The starting design was an 80-residue helical minibinder, modelled against the SH2 domain of the Drosophila melanogaster tyrosine-protein kinase Src42A.

Target sequence: WYFRKIKRIEAEKKLLLPENEHGAFLIRDSESRHNDYSLSVRDGDTVKHYRIRQLDEGGFFIARRTTFRTLQELVEHYSKDSDGLCVNLCKPC

Starting binder sequence: QSRRERLIEKLEKAYERYEKIAKTKGEKAGYRFYKRRMKEIFKKNPEFSGLYANAASIMAEYEKTGNLVIFENAHNSLFA

Co-folded model of the target and the binder:
Amino acid sequence: WYFRKIKRIEAEKKLLLPENEHGAFLIRDSESRHNDYSLSVRDGDTVKHYRIRQLDEGGFFIARRTTFRTLQELVEHYSKDSDGLCVNLCKPC
Amino acid sequence: QSRRERLIEKLEKAYERYEKIAKTKGEKAGYRFYKRRMKEIFKKNPEFSGLYANAASIMAEYEKTGNLVIFENAHNSLFA
Repeated sequence: WYFRKIKRIEAEKKLLLPENEHGAFLIRDSESRHNDYSLSVRDGDTVKHYRIRQLDEGGFFIARRTTFRTLQELVEHYSKDSDGLCVNLCKPC
Repeated sequence: QSRRERLIEKLEKAYERYEKIAKTKGEKAGYRFYKRRMKEIFKKNPEFSGLYANAASIMAEYEKTGNLVIFENAHNSLFA
């Protein structure tokens, strides 16, 4: 699910391909902030993008109340509970 | 200072102002200000309309649920 340098518009095109469905997702490098990541997730026939911030000590979060040691733990959390996202993470792209 | 950096400064100040209004006049007043301010900012910066469209779609879910975490995620998505 980690696509590194894929651009926002390329992520949208991939997630909207017919082989993907609602809740398909990927993580990519942020276009706007170097130490950040972006989560792109299919919500019906659209794609939503969320900011993943990285703490100085290496942790990650979308909402500050819940932090994760790894991106894998973040993905596992939001796969079980949308917890402030508009859609749960389902199948990796 | 680039146009993106100037946009970022305006967005950060808008959120700070939202927080002050929400604390003093309540969440509804703060959100009403924020929503109006976002429209103004992106009307003057149409090249960033994709960021606004994404954030607005998330804000629509906040309007349905009242879940403040969704609103915070919408604002932060402007920097995604």

Every structure and every effect on binding described here came from computation, and none was measured.

The binder leaned on the target mainly through helices 3 and 4. From helix 3, Asn54 hydrogen-bonded to the backbone of target His49, in a strand, while Ile58 lay against target Lys48, Tyr50 and Cys86. From helix 4, Asn73 linked target Tyr50 with the loop at target Gly84, and the end of the chain rested on target Arg51. Helix 1 added a salt bridge from Glu12 to target Arg33.

The first candidate carried Ile8Tyr/Glu16Lys in helix 1. Ile8 had only grazed target Arg33, and Glu16 had no lasting contact. The pair ranked higher and became the current lead. Tyr8 lay against target Ser32 and hydrogen-bonded to it, while Lys16 stayed clear of the target. A longer side chain with a polar tip plausibly suited this loop, although neither substitution was tested alone.

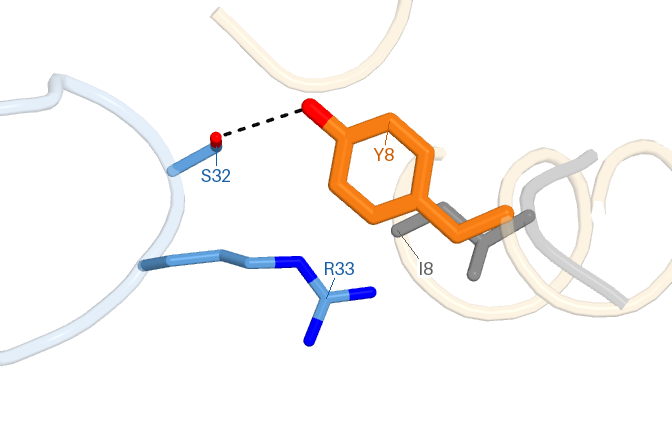
Ile8Tyr beside target Ser32 and Arg33, with the old side chain gray, the new one orange and target residues blue. Dashes in these pictures mark polar contacts in a single prediction; a bond that most other predictions lack is treated as absent in the text.

Ala80Glu changed the binder's terminal residue, which had touched target His49, Tyr50 and Arg51 and bonded through its backbone to target Ser38. It was predicted to be harmless but no improvement, and was not kept. The glutamate formed salt bridges with target Arg8 and Arg28, while binder Tyr8, Asn76 and Phe79 each gave up an interaction. Those losses may have offset the attractive new charge pairing.

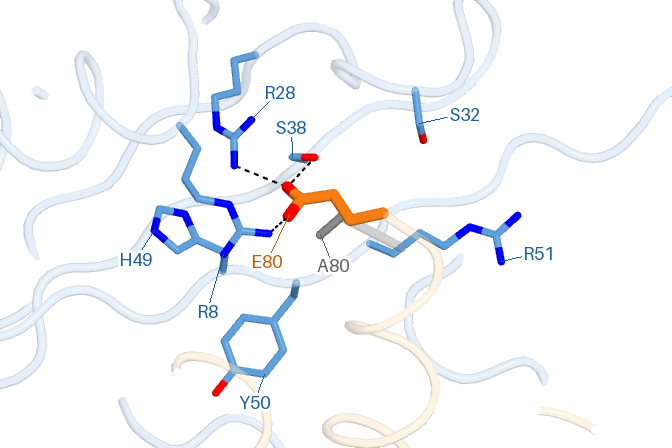
Ala80Glu among target Arg8, Arg28, Ser32 and Ser38.

Ile58Ala shortened the helix 3 side chain that sat against target Lys48, Tyr50 and Cys86. Predicted affinity was much lower, so the current lead stood. Alanine kept no stable contact, and binder Asn54 lost its hydrogen bond to target His49. Isoleucine probably both covered a nonpolar patch and held the helix in position for that bond.

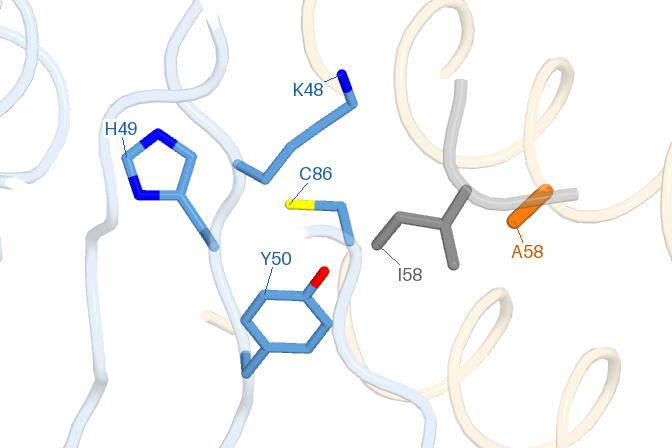
Ile58Ala facing target Lys48, His49, Tyr50 and Cys86.

Ser57Ala/Glu61Leu made helix 3 less polar where Ser57 had brushed target Lys48 and Glu61 had rested on target Cys86. The ranking hardly moved, and the pair was set aside. Ala57 settled against target Lys48 as binder Ile58 lost touch with it, and Leu61 still met target Cys86. The extra hydrophobicity seemed mostly to exchange one contact for another.

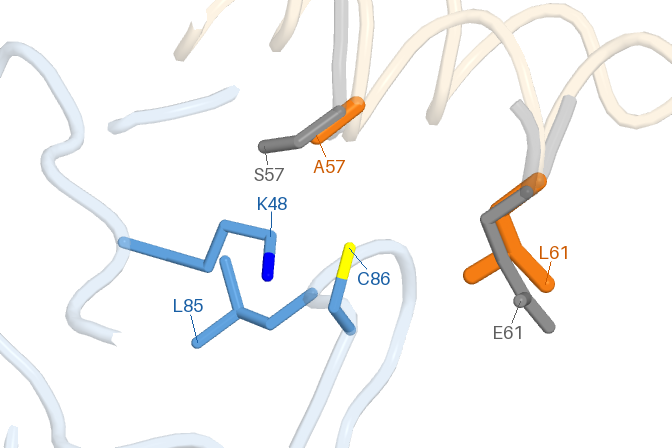
Ser57Ala/Glu61Leu near target Lys48, Leu85 and Cys86.

Leu51Tyr/Glu72Ile/Ser77Ala altered three lightly engaged residues. In the current lead, Leu51 skimmed target Arg8, Glu72 target Ala63 and Arg64, and Ser77 the target strand from His49 to Arg51. The modelled interface improved, and all three were carried forward. Tyr51 lay against target Arg8, and the backbones of binder Gly50 and Ala80 gained hydrogen bonds to target Arg8 and Arg28, respectively. Ile72 had no persistent contact, and Ala77 only a faint one. Aromatic rings pair well with arginine, making tyrosine a plausible contributor, but the gain belonged to the set.

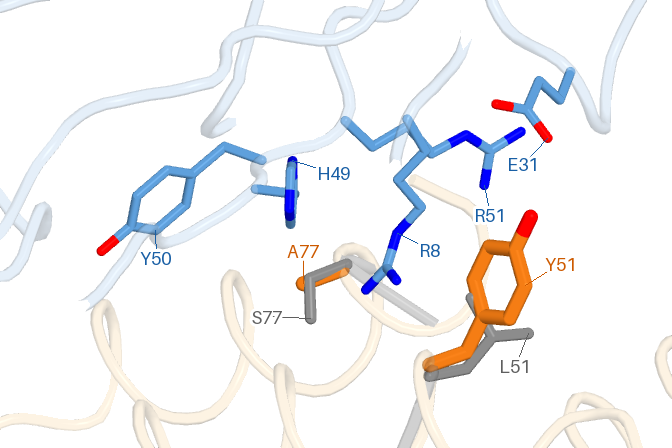
Leu51Tyr and Ser77Ala with target Arg8, Glu31, His49, Tyr50 and Arg51.

Next came Asn54His/Glu61Val/Asn73Lys. The asparagines had bonded to the target backbone at His49 and Gly84, and Glu61 had touched target Cys86. This candidate ranked far lower and was dropped. It could not be placed reliably on the target, leaving no new contacts to read. Replacing both backbone-binding asparagines was a likely cause, though the three effects could not be separated.

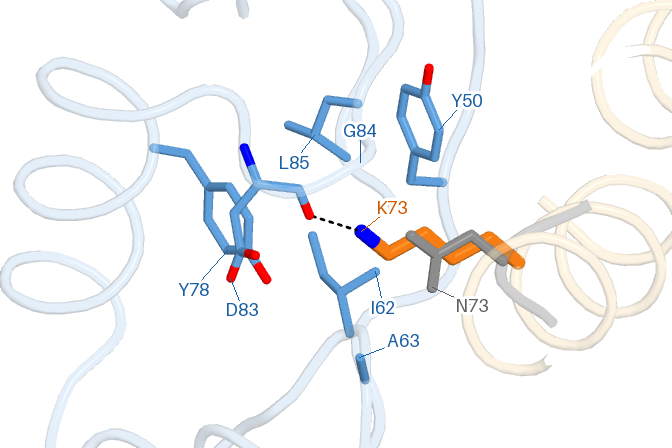
Asn73Lys amid target Tyr50, Ile62, Gly84 and Leu85.

Phe79Ser removed a ring at the end of helix 4 that had lain against target Arg33 and Arg51. Predicted affinity was higher, and serine joined the current lead. It preserved the position's backbone bond to target Ser32 and added a hydrogen bond to target Arg33, while binder Arg4 gained one to target Ser32. This polar loop may have preferred a hydrogen-bonding partner to a purely nonpolar ring.

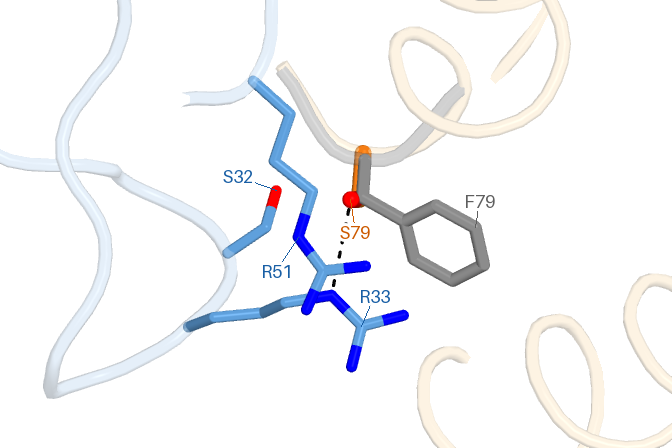
Phe79Ser next to target Ser32, Arg33 and Arg51.

Asn73Glu put a longer, charged side chain where the amide had touched target Tyr50 and bonded to the backbone of target Gly84. The modelled interface deteriorated sharply, and asparagine stayed. Glutamate still reached target Tyr50, but bonded to the backbone of target Leu85 instead. A carboxylate cannot donate a hydrogen bond as an amide can, and partly burying its charge may have been costly.

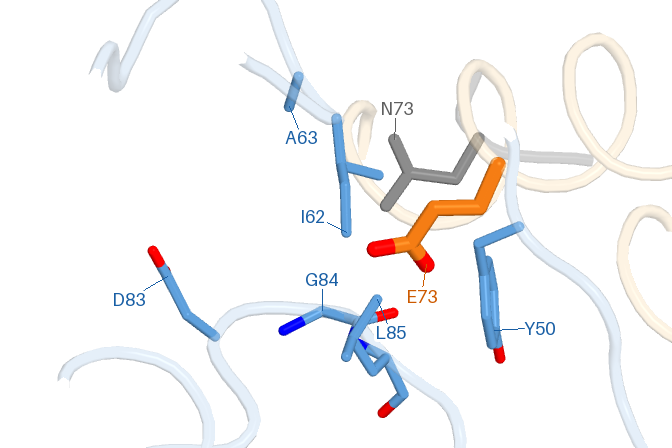
Asn73Glu beside target Tyr50, Asp83, Gly84 and Leu85.

Tyr51Trp/Asn54Leu/Glu61Val changed the helix 3 residues that met target Arg8, His49 and Cys86, respectively. The combination was predicted to be very harmful and was discarded. No dependable bound arrangement emerged. Leucine resembles asparagine in size but has no side-chain hydrogen-bonding groups, which offered one explanation, although the other substitutions could also have mattered.

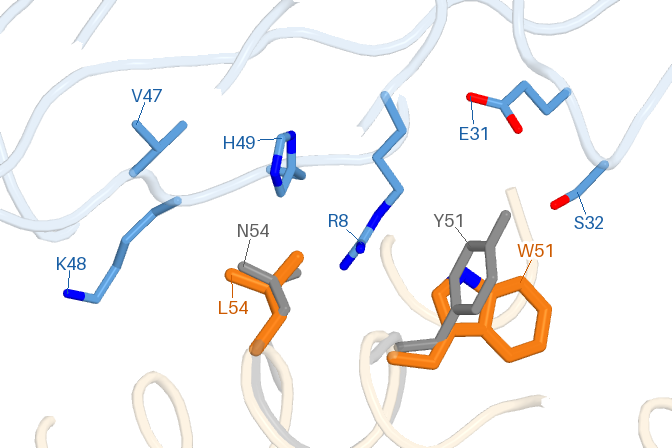
Tyr51Trp and Asn54Leu, laid onto the earlier design's pose, near target Arg8, Val47, Lys48 and His49.

Asn54Gln kept the amide that had bonded to the backbone of target His49 and lengthened its stalk by one methylene. It ranked far lower and was not adopted. The model again found no convincing placement. Because backbone atoms in a strand have little freedom to move, the bond probably depended on the exact reach of asparagine.

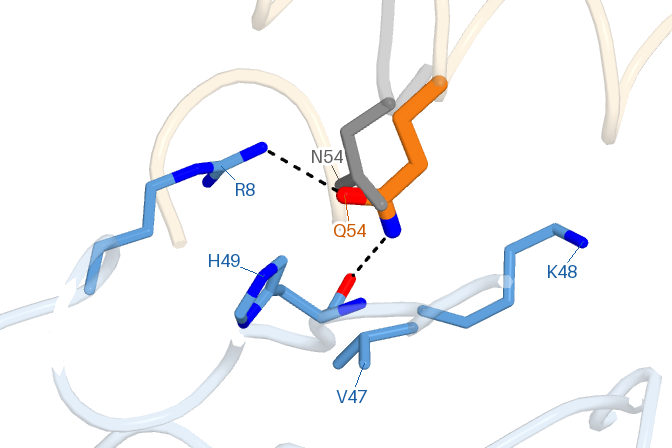
Asn54Gln alongside target Arg8, Val47, Lys48 and His49.

Ile58Phe/Ala77Tyr/Ser79Thr enlarged three side chains. Ile58 had occupied the patch around target Tyr50, Ala77 had lightly touched the same strand, and Ser79 had bonded to target Ser32 and Arg33. Predicted affinity was far lower, and none was retained. The binder's position became uncertain, perhaps because the added bulk kept its helices from seating.

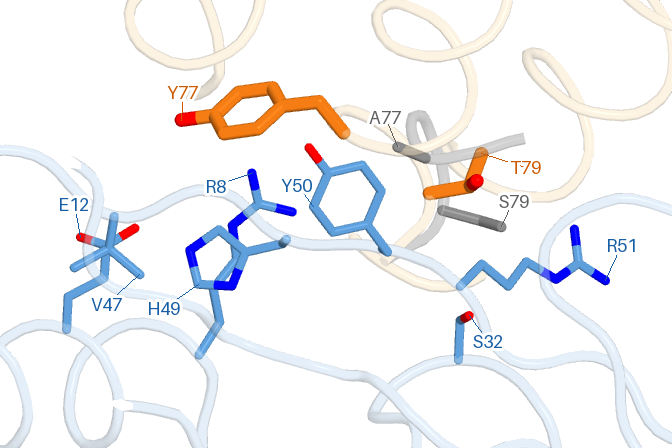
Ala77Tyr and Ser79Thr with target Arg8, Ser32, His49, Tyr50 and Arg51.

Ser79Tyr returned a ring to the position where serine had hydrogen-bonded to target Arg33. It ranked about level, so serine remained. Tyrosine lay against target Arg33 and Arg51, as phenylalanine had, and binder Arg4 lost its bond to target Ser32. Small size was therefore unlikely to explain serine's earlier gain. Both serine and tyrosine are more polar than phenylalanine, but the contacts did not show why the two rings fared differently.

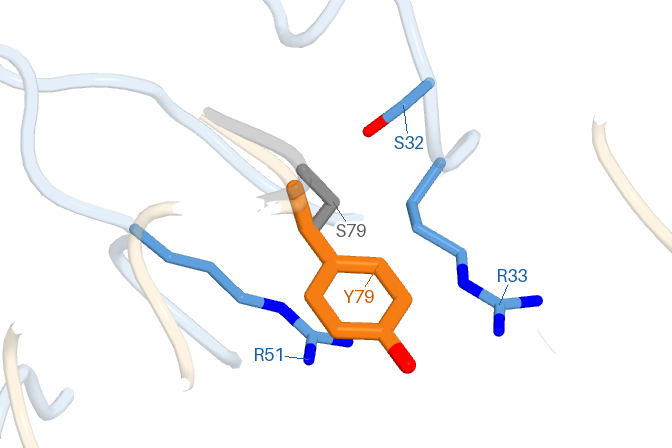
Ser79Tyr against target Ser32, Arg33 and Arg51.

Tyr8Thr/Asn76Trp shrank a residue that had bonded to target Ser32 and enlarged one that had rested on target Arg51. The modelled interface deteriorated greatly, and the pair was left behind. Thr8 scarcely reached target Arg33, and Trp76 only skimmed target Arg51 and Arg53. Binder Arg4 and Ser79 also lost their hydrogen bonds to target Ser32 and Arg33, respectively, suggesting that the hold on this loop had loosened as a whole.

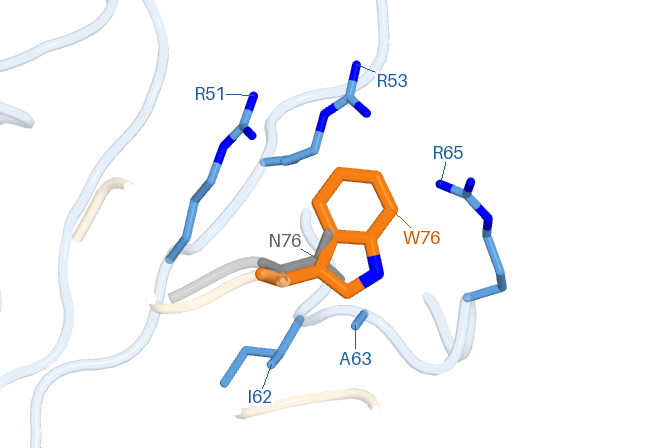
Asn76Trp near target Arg51, Arg53, Ile62, Ala63 and Arg65.

Arg4Glu/Asn54Asp/Ile58Lys changed the charge at three sites, previously in contact with target Ser32, target His49 and the patch around target Tyr50. The candidate ranked far below the current lead and was rejected. Its bound position could not be established. Aspartate lacks the hydrogen-bond donor of asparagine, and lysine brings charge to a nonpolar contact, so either might have contributed, as might the reversal at binder position 4.

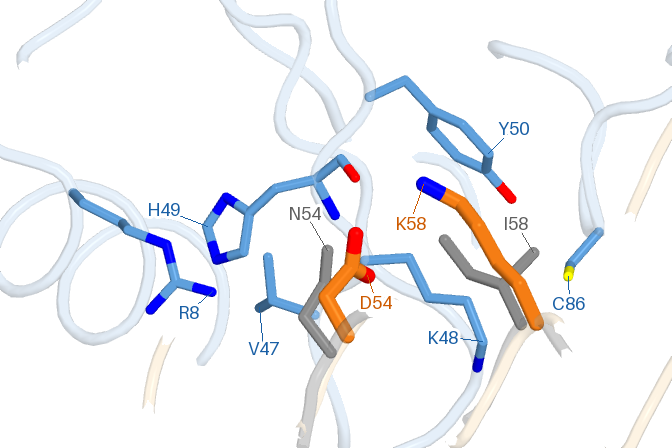
Asn54Asp and Ile58Lys, laid onto the earlier design's pose, with target Lys48, His49, Tyr50 and Cys86.

Tyr51Gly/Ile58Ala/Ala80Thr trimmed the side chains lying on target Arg8 and the target Tyr50 patch, and added a branch where Ala80 met the target strand. It was predicted to be strongly harmful and went no further. No trustworthy complex was obtained. Ile58Ala had been very damaging alone, so this result said little about the other two substitutions.

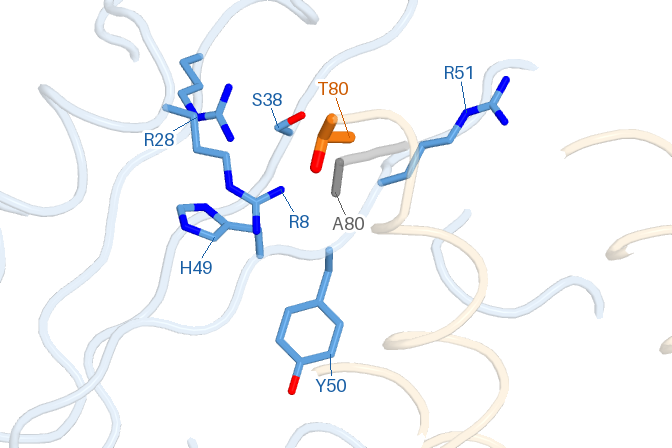
Ala80Thr among target Arg28, Ser38, His49, Tyr50 and Arg51.

Ile58Phe was then tried alone, at the contact with target Lys48, Tyr50 and Cys86. Predicted affinity was much lower, and isoleucine was kept. The ring still touched target Lys48 and Tyr50 but no longer Cys86. Binder Asn76 gained a bond to target Arg51, yet binder Glu61, Val69 and Ile70 all lost their contacts with the target loop spanning Gly84 to Cys86. Together with the alanine result, this suggested a site sensitive to shape as well as hydrophobicity.

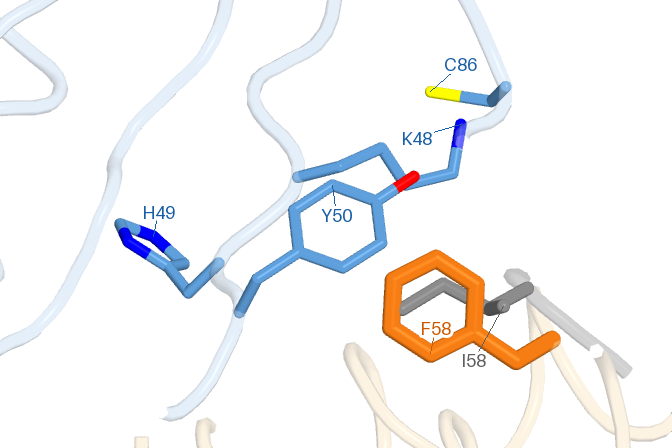
Ile58Phe facing target Lys48, His49, Tyr50 and Cys86.

Arg4Tyr/Tyr51Phe/Val69Ala replaced residues that had met target Ser32, Arg8 and Gly84, respectively. It ranked much lower, leaving the current lead unchanged. Tyr4 touched target Ser32 without a hydrogen bond, Phe51 stayed on target Arg8, and Ala69 hardly reached target Gly84. Binder Asn76 also parted from target Arg51. Several small losses may have added up, but the contacts singled out no cause.

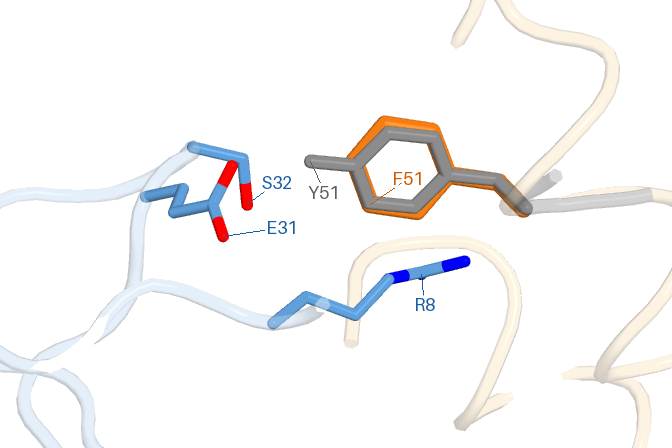
Tyr51Phe beside target Arg8, Glu31 and Ser32.

The best design overall carried Ile8Tyr/Glu16Lys/Leu51Tyr/Glu72Ile/Ser77Ala/Phe79Ser. It ranked far higher than the start, and its interface was predicted with confidence.

Final binder sequence: QSRRERLYEKLEKAYKRYEKIAKTKGEKAGYRFYKRRMKEIFKKNPEFSGYYANAASIMAEYEKTGNLVIFINAHNALSA

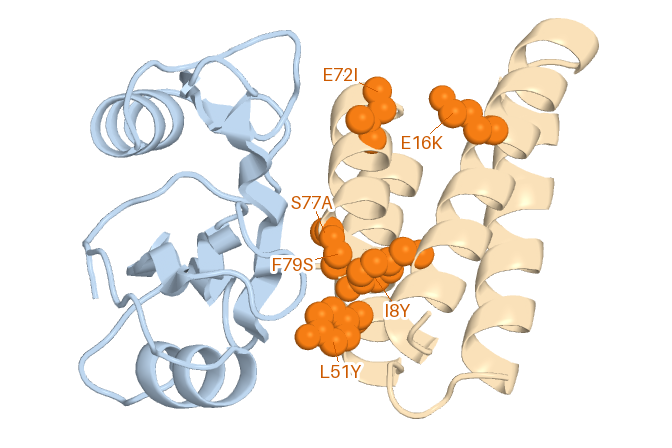
The whole final complex, with the target pale blue, the binder pale orange and side chains that differ from the start as orange spheres.

The predictions favored a binder built around three closely fitted residues. Asn54 offered a short, neutral amide to the backbone of target His49, Asn73 did the same at target Gly84, and Ile58 supplied a medium-sized, branched hydrophobic side chain against target Lys48, Tyr50 and Cys86.

Around that core, the favored designs had an aromatic residue at binder position 51 against target Arg8, and hydrogen-bonding side chains at binder positions 4, 8 and 79 for target Ser32 and Arg33. Among the gains, only Phe79Ser was isolated, and tyrosine served about as well there. Binder positions 57, 61 and 80 tolerated some change without benefit, even when new salt bridges formed. The predictions argued most clearly against lengthening binder Asn54, putting a negative charge in place of binder Asn73, and either shrinking binder Ile58 or exchanging it for a ring.